# Reading an antibody interface on a putative glyoxalase

The starting design is an antibody Fv, modelled against a putative glyoxalase/bleomycin resistance protein/dioxygenase superfamily protein from Pseudomonadota. Every structure and outcome here comes from computation, with no experimental measurement.

Target: MASVRVVGTNHTSFTVRSLDRAIALFRDGLGFEMLSKGPRDPAAIQAITGVVGGDVTIAFLQGPSHRVELIEYHAPAARGSSAPRPCDSGFAHLALDVDDMDTALVVAHEHGLGLLGAVYVIDQGPNAGRRVAYFRDDNGLTLEFLEAKA

Starting design: VH: EVQLLESGGGVVQPGGSLRLSCAASGFTFSKYAMNWVRQAPGRGLEWVSAIMPDGDSTYYADSVKGRFTISRDNSKNTLYLQMNSLRAEDTAVYYCAKFVGVTKKKGKYIFKSYWGQGTLVTVSS VL: DIVMTQSPLSLPVTPGEPASISCRSSQSRGPGGQVALVDWYLQKPGQSPQLLIYLVSKRFSGVPDRFSGSGSGTDFTLKISRVEAEDVGVYYCMQRVGFPYTFGQGTRLEIK

In silico complex, binder last:
Amino acid sequence: MASVRVVGTNHTSFTVRSLDRAIALFRDGLGFEMLSKGPRDPAAIQAITGVVGGDVTIAFLQGPSHRVELIEYHAPAARGSSAPRPCDSGFAHLALDVDDMDTALVVAHEHGLGLLGAVYVIDQGPNAGRRVAYFRDDNGLTLEFLEAKA
Amino acid sequence: EVQLLESGGGVVQPGGSLRLSCAASGFTFSKYAMNWVRQAPGRGLEWVSAIMPDGDSTYYADSVKGRFTISRDNSKNTLYLQMNSLRAEDTAVYYCAKFVGVTKKKGKYIFKSYWGQGTLVTVSS
Amino acid sequence: DIVMTQSPLSLPVTPGEPASISCRSSQSRGPGGQVALVDWYLQKPGQSPQLLIYLVSKRFSGVPDRFSGSGSGTDFTLKISRVEAEDVGVYYCMQRVGFPYTFGQGTRLEIK
Repeated sequence: MASVRVVGTNHTSFTVRSLDRAIALFRDGLGFEMLSKGPRDPAAIQAITGVVGGDVTIAFLQGPSHRVELIEYHAPAARGSSAPRPCDSGFAHLALDVDDMDTALVVAHEHGLGLLGAVYVIDQGPNAGRRVAYFRDDNGLTLEFLEAKA
Repeated sequence: EVQLLESGGGVVQPGGSLRLSCAASGFTFSKYAMNWVRQAPGRGLEWVSAIMPDGDSTYYADSVKGRFTISRDNSKNTLYLQMNSLRAEDTAVYYCAKFVGVTKKKGKYIFKSYWGQGTLVTVSS
Repeated sequence: DIVMTQSPLSLPVTPGEPASISCRSSQSRGPGGQVALVDWYLQKPGQSPQLLIYLVSKRFSGVPDRFSGSGSGTDFTLKISRVEAEDVGVYYCMQRVGFPYTFGQGTRLEIK
């Protein structure tokens, strides 16, 4: 039996309401490095995504082991937003290992991310003893922070 | 030295307007959410409004929604509160505040919080 | 809106004795979870509020170790192990869990 060979993970992407707010979170709050920021050709956007008339600005940011793409659409005018709950089909989030949950809570709050639940101490399995929390903003991001062991 | 200096308070009639300012110095103002908190004479603290670093995400207490507008000018390190349709119950000392936030110096996390000295708004005929 | 309810509202204390102030949130983050966004402030007479405790239990820089915070679920406590004269003022808890942010009513600590 044959299958395609995945050779790596390139990036995770988020479409956000405000690109500058999302950049501030990842660069200033989470220490990611800005790699690039700029527009894209609407014809290329349509060819790739199927979105007609897509006027976008895209930023790439590099974390310690992962790259994030952040996209703001300026057109088309008819754009929606979604906030699926963790139990809804289509929900996705990005989990990041953090060195300190107290710092992560303050940073998340400063950048408009609110807890979906509470900070939880994992009590079983390979992550036992680590703190975990889910955060969501009104900008289109859902993140999970998982505190590294001391 | 960090300073938050409020101004623009005064006496105004019901239905009137005032604009409060808060001049910030000694920290990177543009990186942090900012808040207005008020305290009526002899009363407790009441959170009024917050604005995120980008200036576009704003939040209000129900008691002021539709009447007050928070804004910021990051190039001037200044926070504003436009207060319209003022009522007697808006009489208070208004504080500009940066709630606890974090910065990193020399590889170490440092937690900071700052409050101004307040400016008095009196709404009376 | 999340209501923060403090008790007592007035707390006369003899210098050198302990003091304890309770704060209860009208909302919980569920069984077994940790509520992390509760702060404590002191407003001394004629002064702006100053932060004492953040994230339920973390002492802010420069705050003496006689102050401690604790709590879980909906119940939060500020303790002063030995009250000193400079501790006089009004103590407030505040939640930053969700907008609108809300303060407790305040607890006035006075020397007997």

Numbering is sequential along each chain. Binder residues are labelled heavy or light, and all others belong to the target.

The Fv straddles the target helix spanning Asp102 to His111, with heavy CDR-H3 against Thr103 and Val106 and light CDR-L3 at His109. Heavy CDR-H2 reaches Arg21 and Asp138, while light Lys58 forms a salt bridge with Asp102. Each round is compared with the baseline, the best design so far.

## The helix and its borders

Round 1. Light Gln34 makes a backbone-to-backbone hydrogen bond with Val119. What does light Q34F do?

Result: The design ranks worse, with no reliable pose. Phenylalanine keeps the same backbone groups, so its bulky, nonpolar ring is the likelier difficulty.

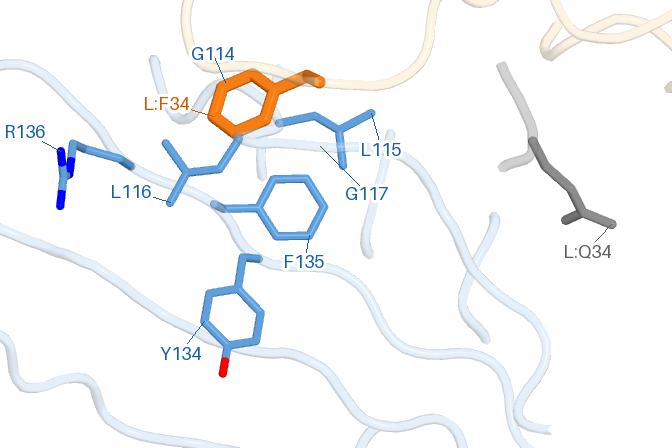
Light Q34F near target Gly114 to Gly117 and Tyr134 to Arg136, with the old side chain gray, the new one orange and target residues blue. These views use one predicted model apiece and draw its polar contacts as dashes; a bond that most other predictions lack is treated as absent in the text.

Round 2. Heavy Gly101 grazes Val106 and Glu110. How does heavy G101P fare?

Result: Computed binding goes down, and the placement becomes uncertain. CDR-H3 may need glycine's small size or backbone freedom here.

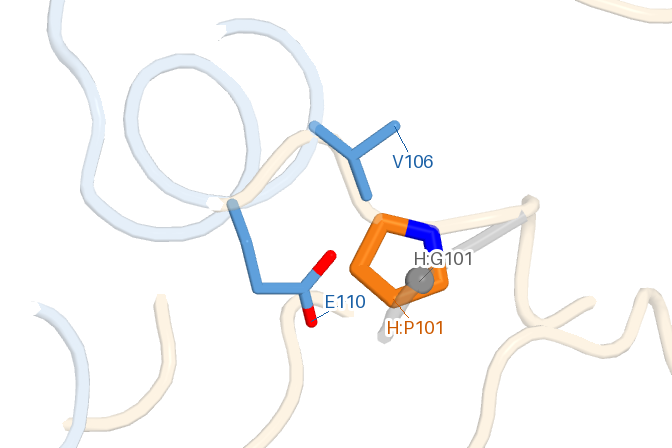
Heavy G101P beside target Val106 and Glu110.

Round 3. Heavy Lys31 brushes Asp28 and Glu110, heavy Tyr32 rests against Glu110, and heavy Gly101 skims the helix. What follows from heavy K31R/Y32N/G101N?

Result: The predicted effect is negative, and no trustworthy complex emerges. Losing the ring or the glycine could explain it, but the substitutions cannot be separated.

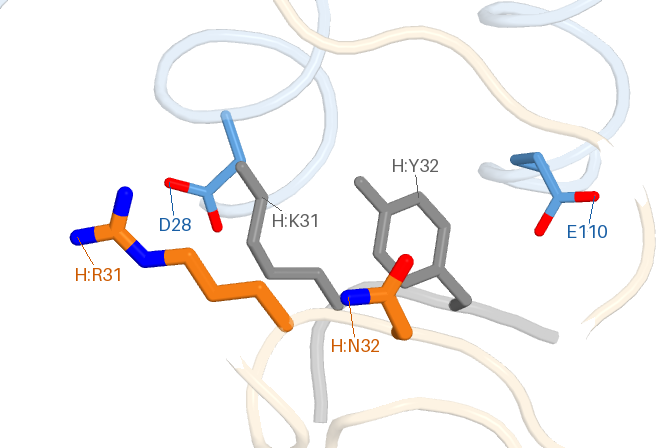
Heavy K31R/Y32N with target Asp28 and Glu110.

Round 4. Heavy Tyr109 hydrogen-bonds to Asp99 and lies against it and Thr103, heavy Phe111 covers Thr103 and Val106, and light Gly32 just reaches Tyr120. What about heavy Y109F/F111Q with light G32S?

Result: The modelled interaction gets weaker, without a dependable pose. Removing both a hydrogen-bonding hydroxyl and a nonpolar ring plausibly loosens the hold on the helix.

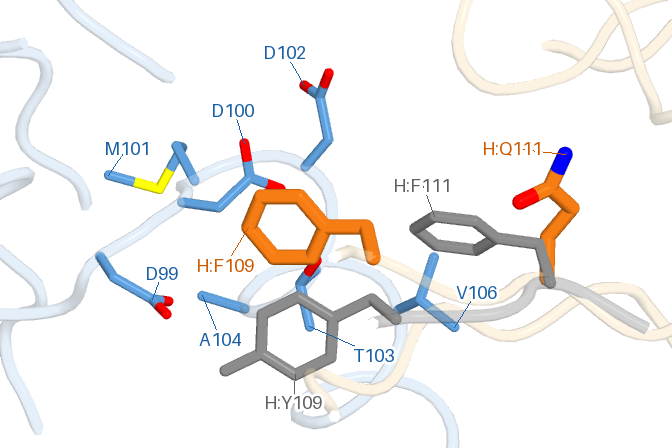
Heavy Y109F/F111Q against target Asp99 to Ala104 and Val106.

Round 5. Heavy Pro53 has only a glancing contact with Glu110. Does heavy P53H matter?

Result: The ranking is about level. The histidine meets Ala24, and light Leu37 meets His109, but added contacts need not bring a net gain. The baseline keeps proline.

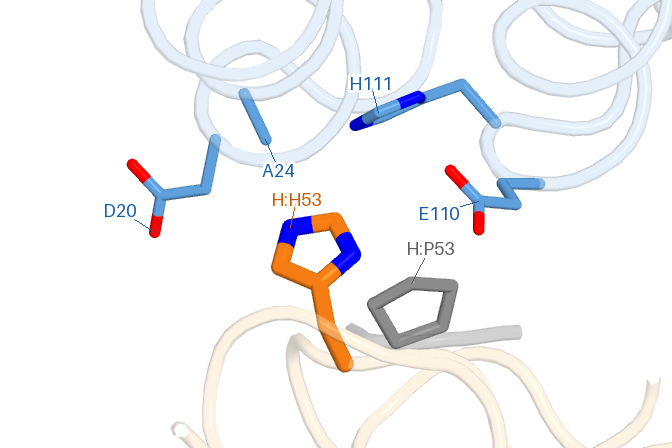
Heavy P53H among target Asp20, Ala24, Glu110 and His111.

Round 6. The backbone of heavy Ala33 hydrogen-bonds to Glu110, light Gly33 grazes Val119, and light Leu55 sits against Asp102 and Leu105. What happens with heavy A33P and light G33L/L55K?

Result: This variant ranks worse and cannot be placed with confidence. Proline lacks a backbone NH to donate, and lysine brings charge beside nonpolar Leu105. Either could contribute, as could the added bulk at light 33.

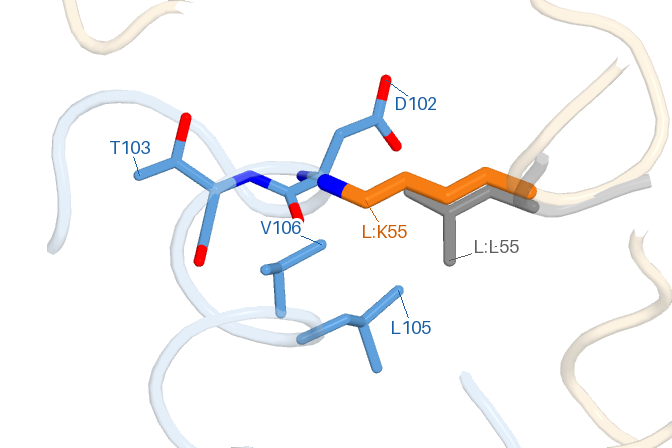
Light L55K near target Asp102, Thr103, Leu105 and Val106.

## The loop beyond the helix

Round 7. Light Arg29 lightly touches the stretch from Leu115 to Ala118. Where does light R29M lead?

Result: Predicted binding goes down, leaving the pose in doubt. Methionine cannot mimic arginine's hydrogen bonding, which may matter beside a loop's backbone.

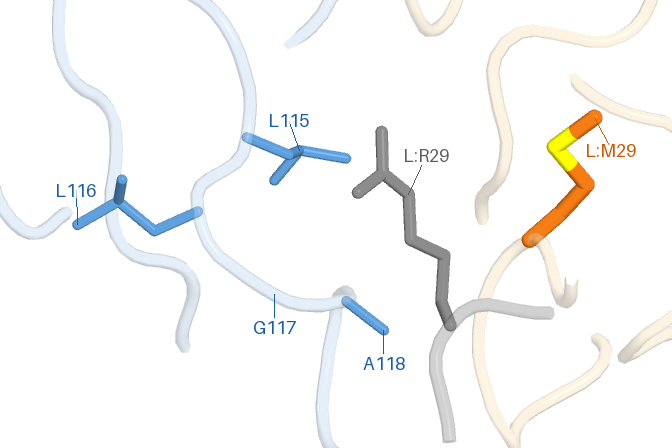
Light R29M alongside target Leu115 to Ala118.

Round 8. Light Ala36 has no consistent contact with the target. What comes of light A36Y?

Result: The modelled interaction gets stronger, and this becomes the baseline. The ring settles against Leu105 and Leu115, probably covering nonpolar surface beyond alanine's reach. As the pose shifts, light Gln34 bonds to the Leu115 backbone and light Leu37 meets His109. Heavy Tyr32 leaves Glu110, light Arg96 loses its earlier hold on His109, and light Lys58 nears the similarly charged Arg131.

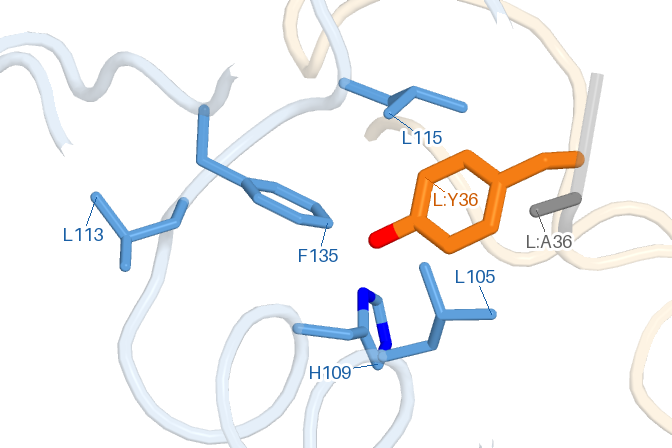
Light A36Y with target Leu105, His109 and Leu115.

Round 9. Light Arg29 now hydrogen-bonds to the backbone of Leu116. How does light R29W compare?

Result: It ranks far worse, with no credible pose. Both methionine and tryptophan fall short, suggesting that arginine's charge or flexible polar reach helps here.

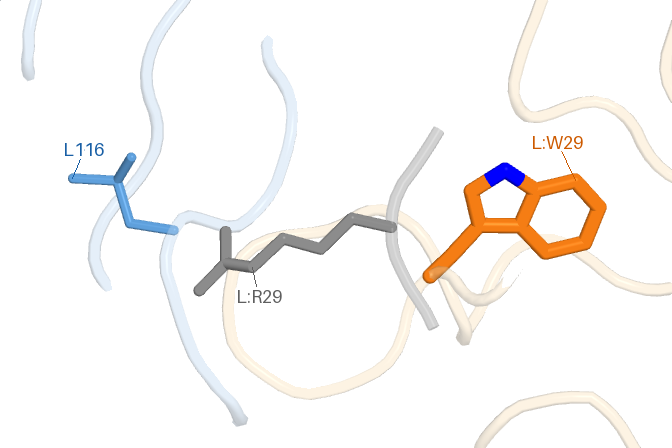
Light R29W beside target Leu116.

## The two ends of the helix

Round 10. Heavy Met52 and Phe99 make no lasting target contact, while light Arg96 has a backbone hydrogen bond to His109. What is the effect of heavy M52L/F99R with light R96L?

Result: Computed binding goes up, and all three substitutions are carried forward. Heavy Leu52 lies against Arg21, heavy Arg99 brushes His109, and light Leu96 presses on His109. The pose moves again: heavy Tyr32 and Ala33 engage Glu110 and heavy Pro53 meets His111, while light Tyr36 loses its leucine contacts and light Gln34 its bond to Leu115. A closer fit at this end of the helix may outweigh those losses, though no single substitution can take the credit.

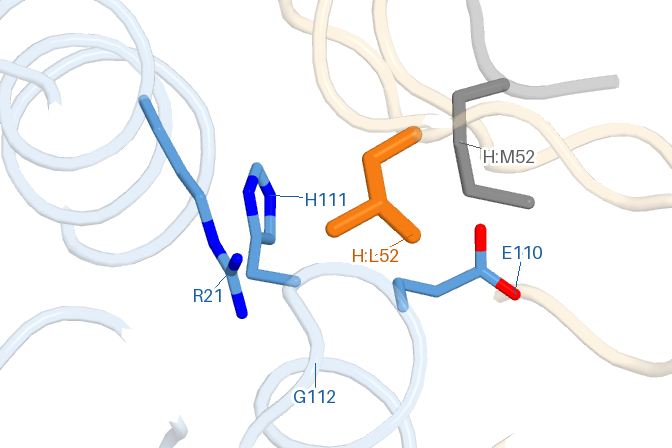
Heavy M52L near target Arg21, Glu110, His111 and Gly112.

Round 11. Heavy Lys104 only skims Asp99. What does heavy K104A change?

Result: The predicted effect is roughly neutral, and lysine stays. Alanine makes no regular contact, so the opposite charges were probably contributing little.

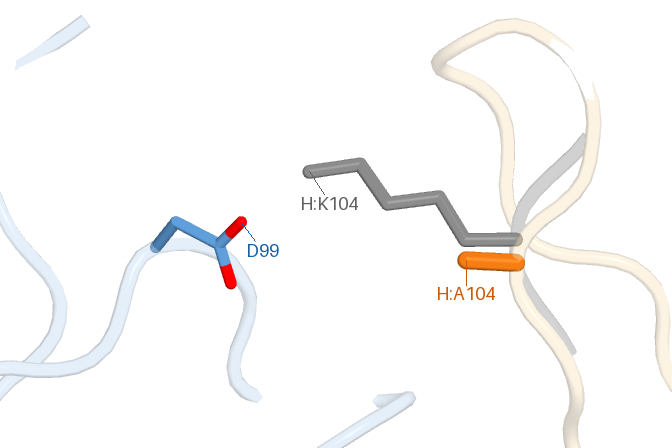
Heavy K104A and target Asp99.

Round 12. Heavy Val100 leans on Val106. How does heavy V100L do?

Result: Computed binding is essentially unchanged, so valine remains. Leucine keeps the contact, suggesting that either nonpolar side chain fits. Light Leu55 gains Asp102 and light Leu96 a backbone bond to His109, while heavy Pro53 loses His111.

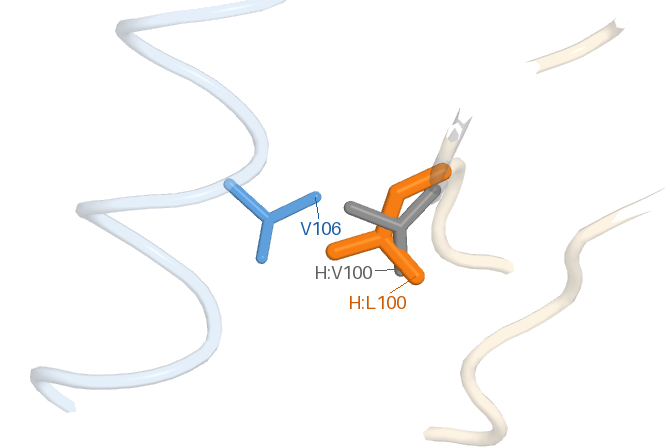
Heavy V100L against target Val106.

Round 13. Heavy Leu52 rests on Arg21. What happens with heavy L52V?

Result: The modelled interaction gets much weaker. Valine has no stable target contact, and although heavy Asp56 meets Asp20, heavy Pro53, Asp54 and Tyr59 lose contacts with His111, Arg21 and Asp138, respectively. Since the longer methionine also made no lasting contact, leucine's shape as well as its reach probably supports CDR-H2.

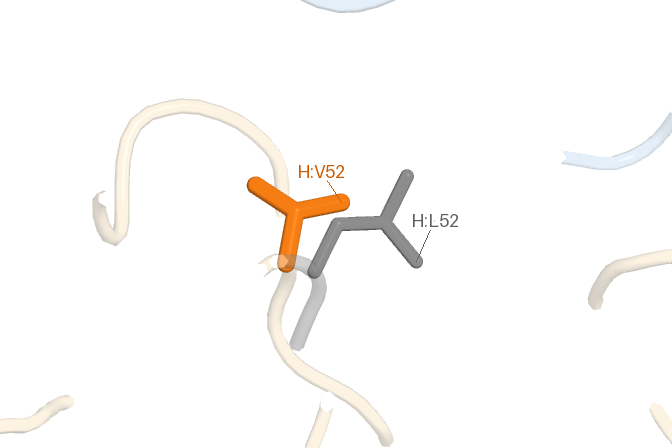
Heavy L52V, with no target residue near enough to draw.

## Around His109 and the flanking loops

Round 14. Heavy Arg99 grazes His109, light Gly32 brushes Leu116 and Arg136, and light Leu55 contacts Leu105. What follows from heavy R99K with light G32R/L55I?

Result: The design ranks worse. Heavy Lys99 still grazes His109 and light Ile55 contacts Asp102 and Leu105, but light Arg32 finds no regular partner. Light Arg29 and Val35 lose backbone bonds to Leu116 and Leu115, and light Gln34 leaves Gly114. Replacing the glycine may disturb CDR-L1, although it is never tested alone.

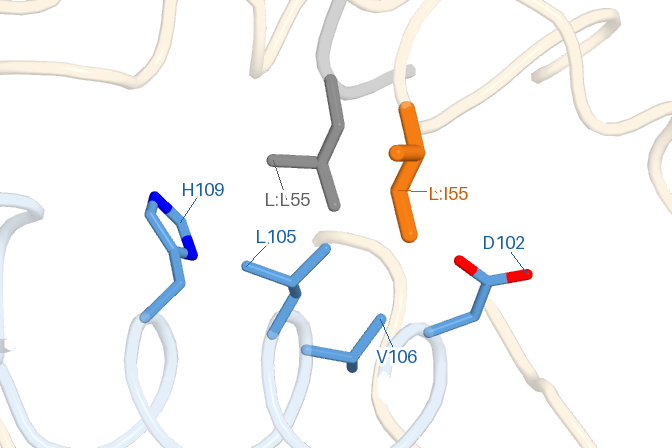
Light L55I with target Asp102, Leu105, Val106 and His109.

Round 15. Light Val97 makes slight contact with Gly114. What does light V97K bring?

Result: The predicted effect is positive, giving a new baseline. Lysine likewise only grazes Gly114, so its own contacts do not explain the gain. Elsewhere, light Tyr36 meets Gly117 and Ala118, heavy Ser57 settles against Arg21, and heavy Asp56 escapes the like charge of Asp20. Light Arg29 and Gln34 give up Leu116 and Gly114.

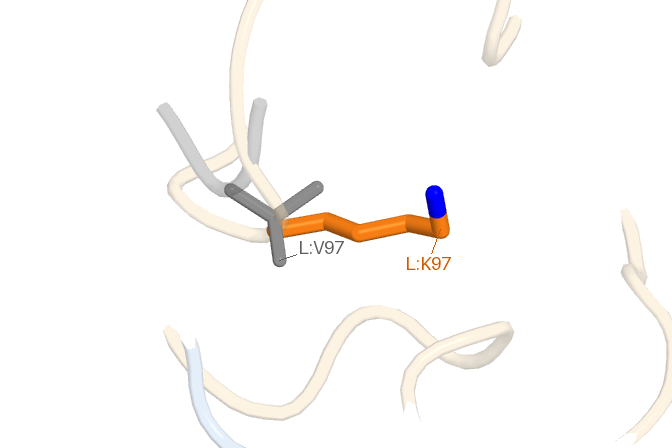
Light V97K, with no target residue within drawing range.

Round 16. Heavy Leu52 contacts Arg21 and His111, heavy Tyr59 hydrogen-bonds to Arg21 and Asp138, and light Tyr36 covers Leu115, Gly117 and Ala118. How does heavy L52Y/Y59K with light Y36M fare?

Result: Computed binding goes down sharply. Heavy Tyr52 keeps only Arg21, heavy Lys59 scarcely reaches Asp138 despite the opposite charge, and light Met36 makes no consistent contact. Heavy Ala33 and Asp54 also lose Glu110 and Arg21. Light Arg29 and Gln34 gain loop contacts, apparently too little to offset losses on both flanks.

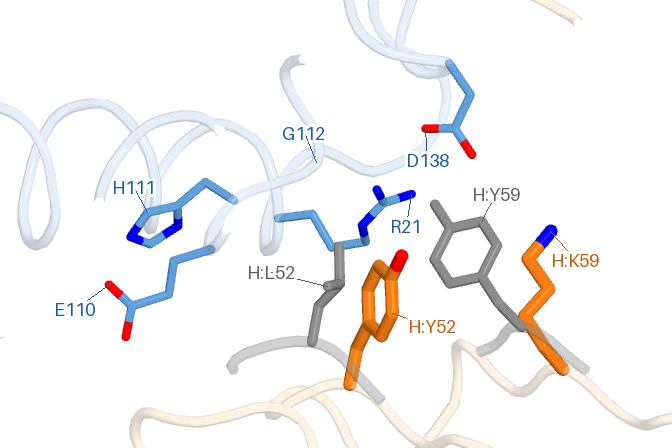
Heavy L52Y/Y59K among target Arg21, Glu110, His111 and Asp138.

Round 17. Light Leu37 touches Leu115, light Leu55 lies against Asp102 and Leu105, and light Leu96 has a backbone bond to His109. What about light L37Y/L55P/L96T?

Result: This combination ranks far worse. Light Tyr37 retains Leu115, but in a shifted pose light Pro55 contacts His109 instead, and light Thr96 only brushes it. CDR-L1 gains contacts with Gly114, Leu116 and Arg136, while heavy Ser57, heavy Tyr59 and light Tyr36 each lose packing. The leucines may help hold the Fv in register along the helix.

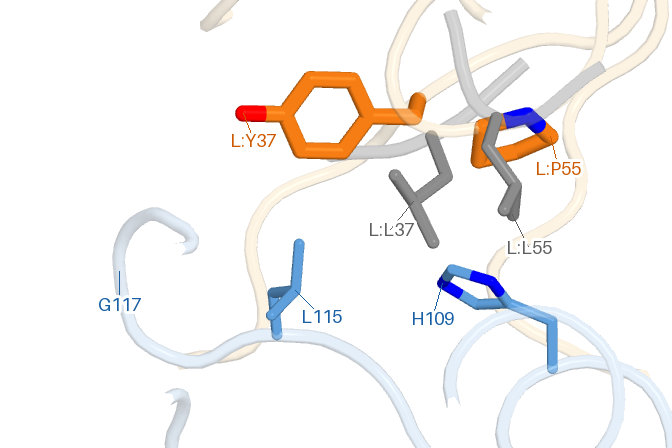
Light L37Y/L55P near target His109, Leu115 and Gly117.

## What this target asks of a binder

The best design is the baseline from round 15, carrying heavy M52L/F99R and light A36Y/R96L/V97K. It ranks far better than the start, and its interface is predicted with confidence.

Final design: VH: EVQLLESGGGVVQPGGSLRLSCAASGFTFSKYAMNWVRQAPGRGLEWVSAILPDGDSTYYADSVKGRFTISRDNSKNTLYLQMNSLRAEDTAVYYCAKRVGVTKKKGKYIFKSYWGQGTLVTVSS VL: DIVMTQSPLSLPVTPGEPASISCRSSQSRGPGGQVYLVDWYLQKPGQSPQLLIYLVSKRFSGVPDRFSGSGSGTDFTLKISRVEAEDVGVYYCMQLKGFPYTFGQGTRLEIK

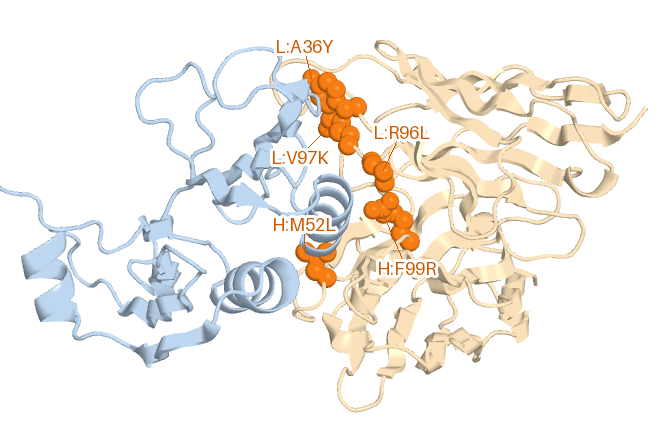
The final complex, with the target pale blue, the binder pale orange and side chains that differ from the start as orange spheres.

Along the helix, the predictions favor nonpolar cover from heavy Val102, heavy Phe111 and light Leu55 over Thr103, Leu105 and Val106. Polar anchors surround that cover: heavy Tyr109 to Asp99, light Lys58 to Asp102, and the backbones of heavy Ala33 and light Leu96 to Glu110 and His109.

At Arg21, they favor leucine at heavy 52, beside the hydrogen bonds of heavy Ser57 and Tyr59, the latter also reaching Asp138. On the Leu115 to Ala118 loop, they favor tyrosine at light 36, with light Gly32 bonding to the Leu116 backbone. Lysine at light 97 also helps, apparently indirectly.

The predictions argue against valine at heavy 52, proline at heavy 101, phenylalanine at light 34, and methionine or tryptophan at light 29. Replacing the interface tyrosines or light Leu55 also looks risky, though that evidence comes only from combined substitutions.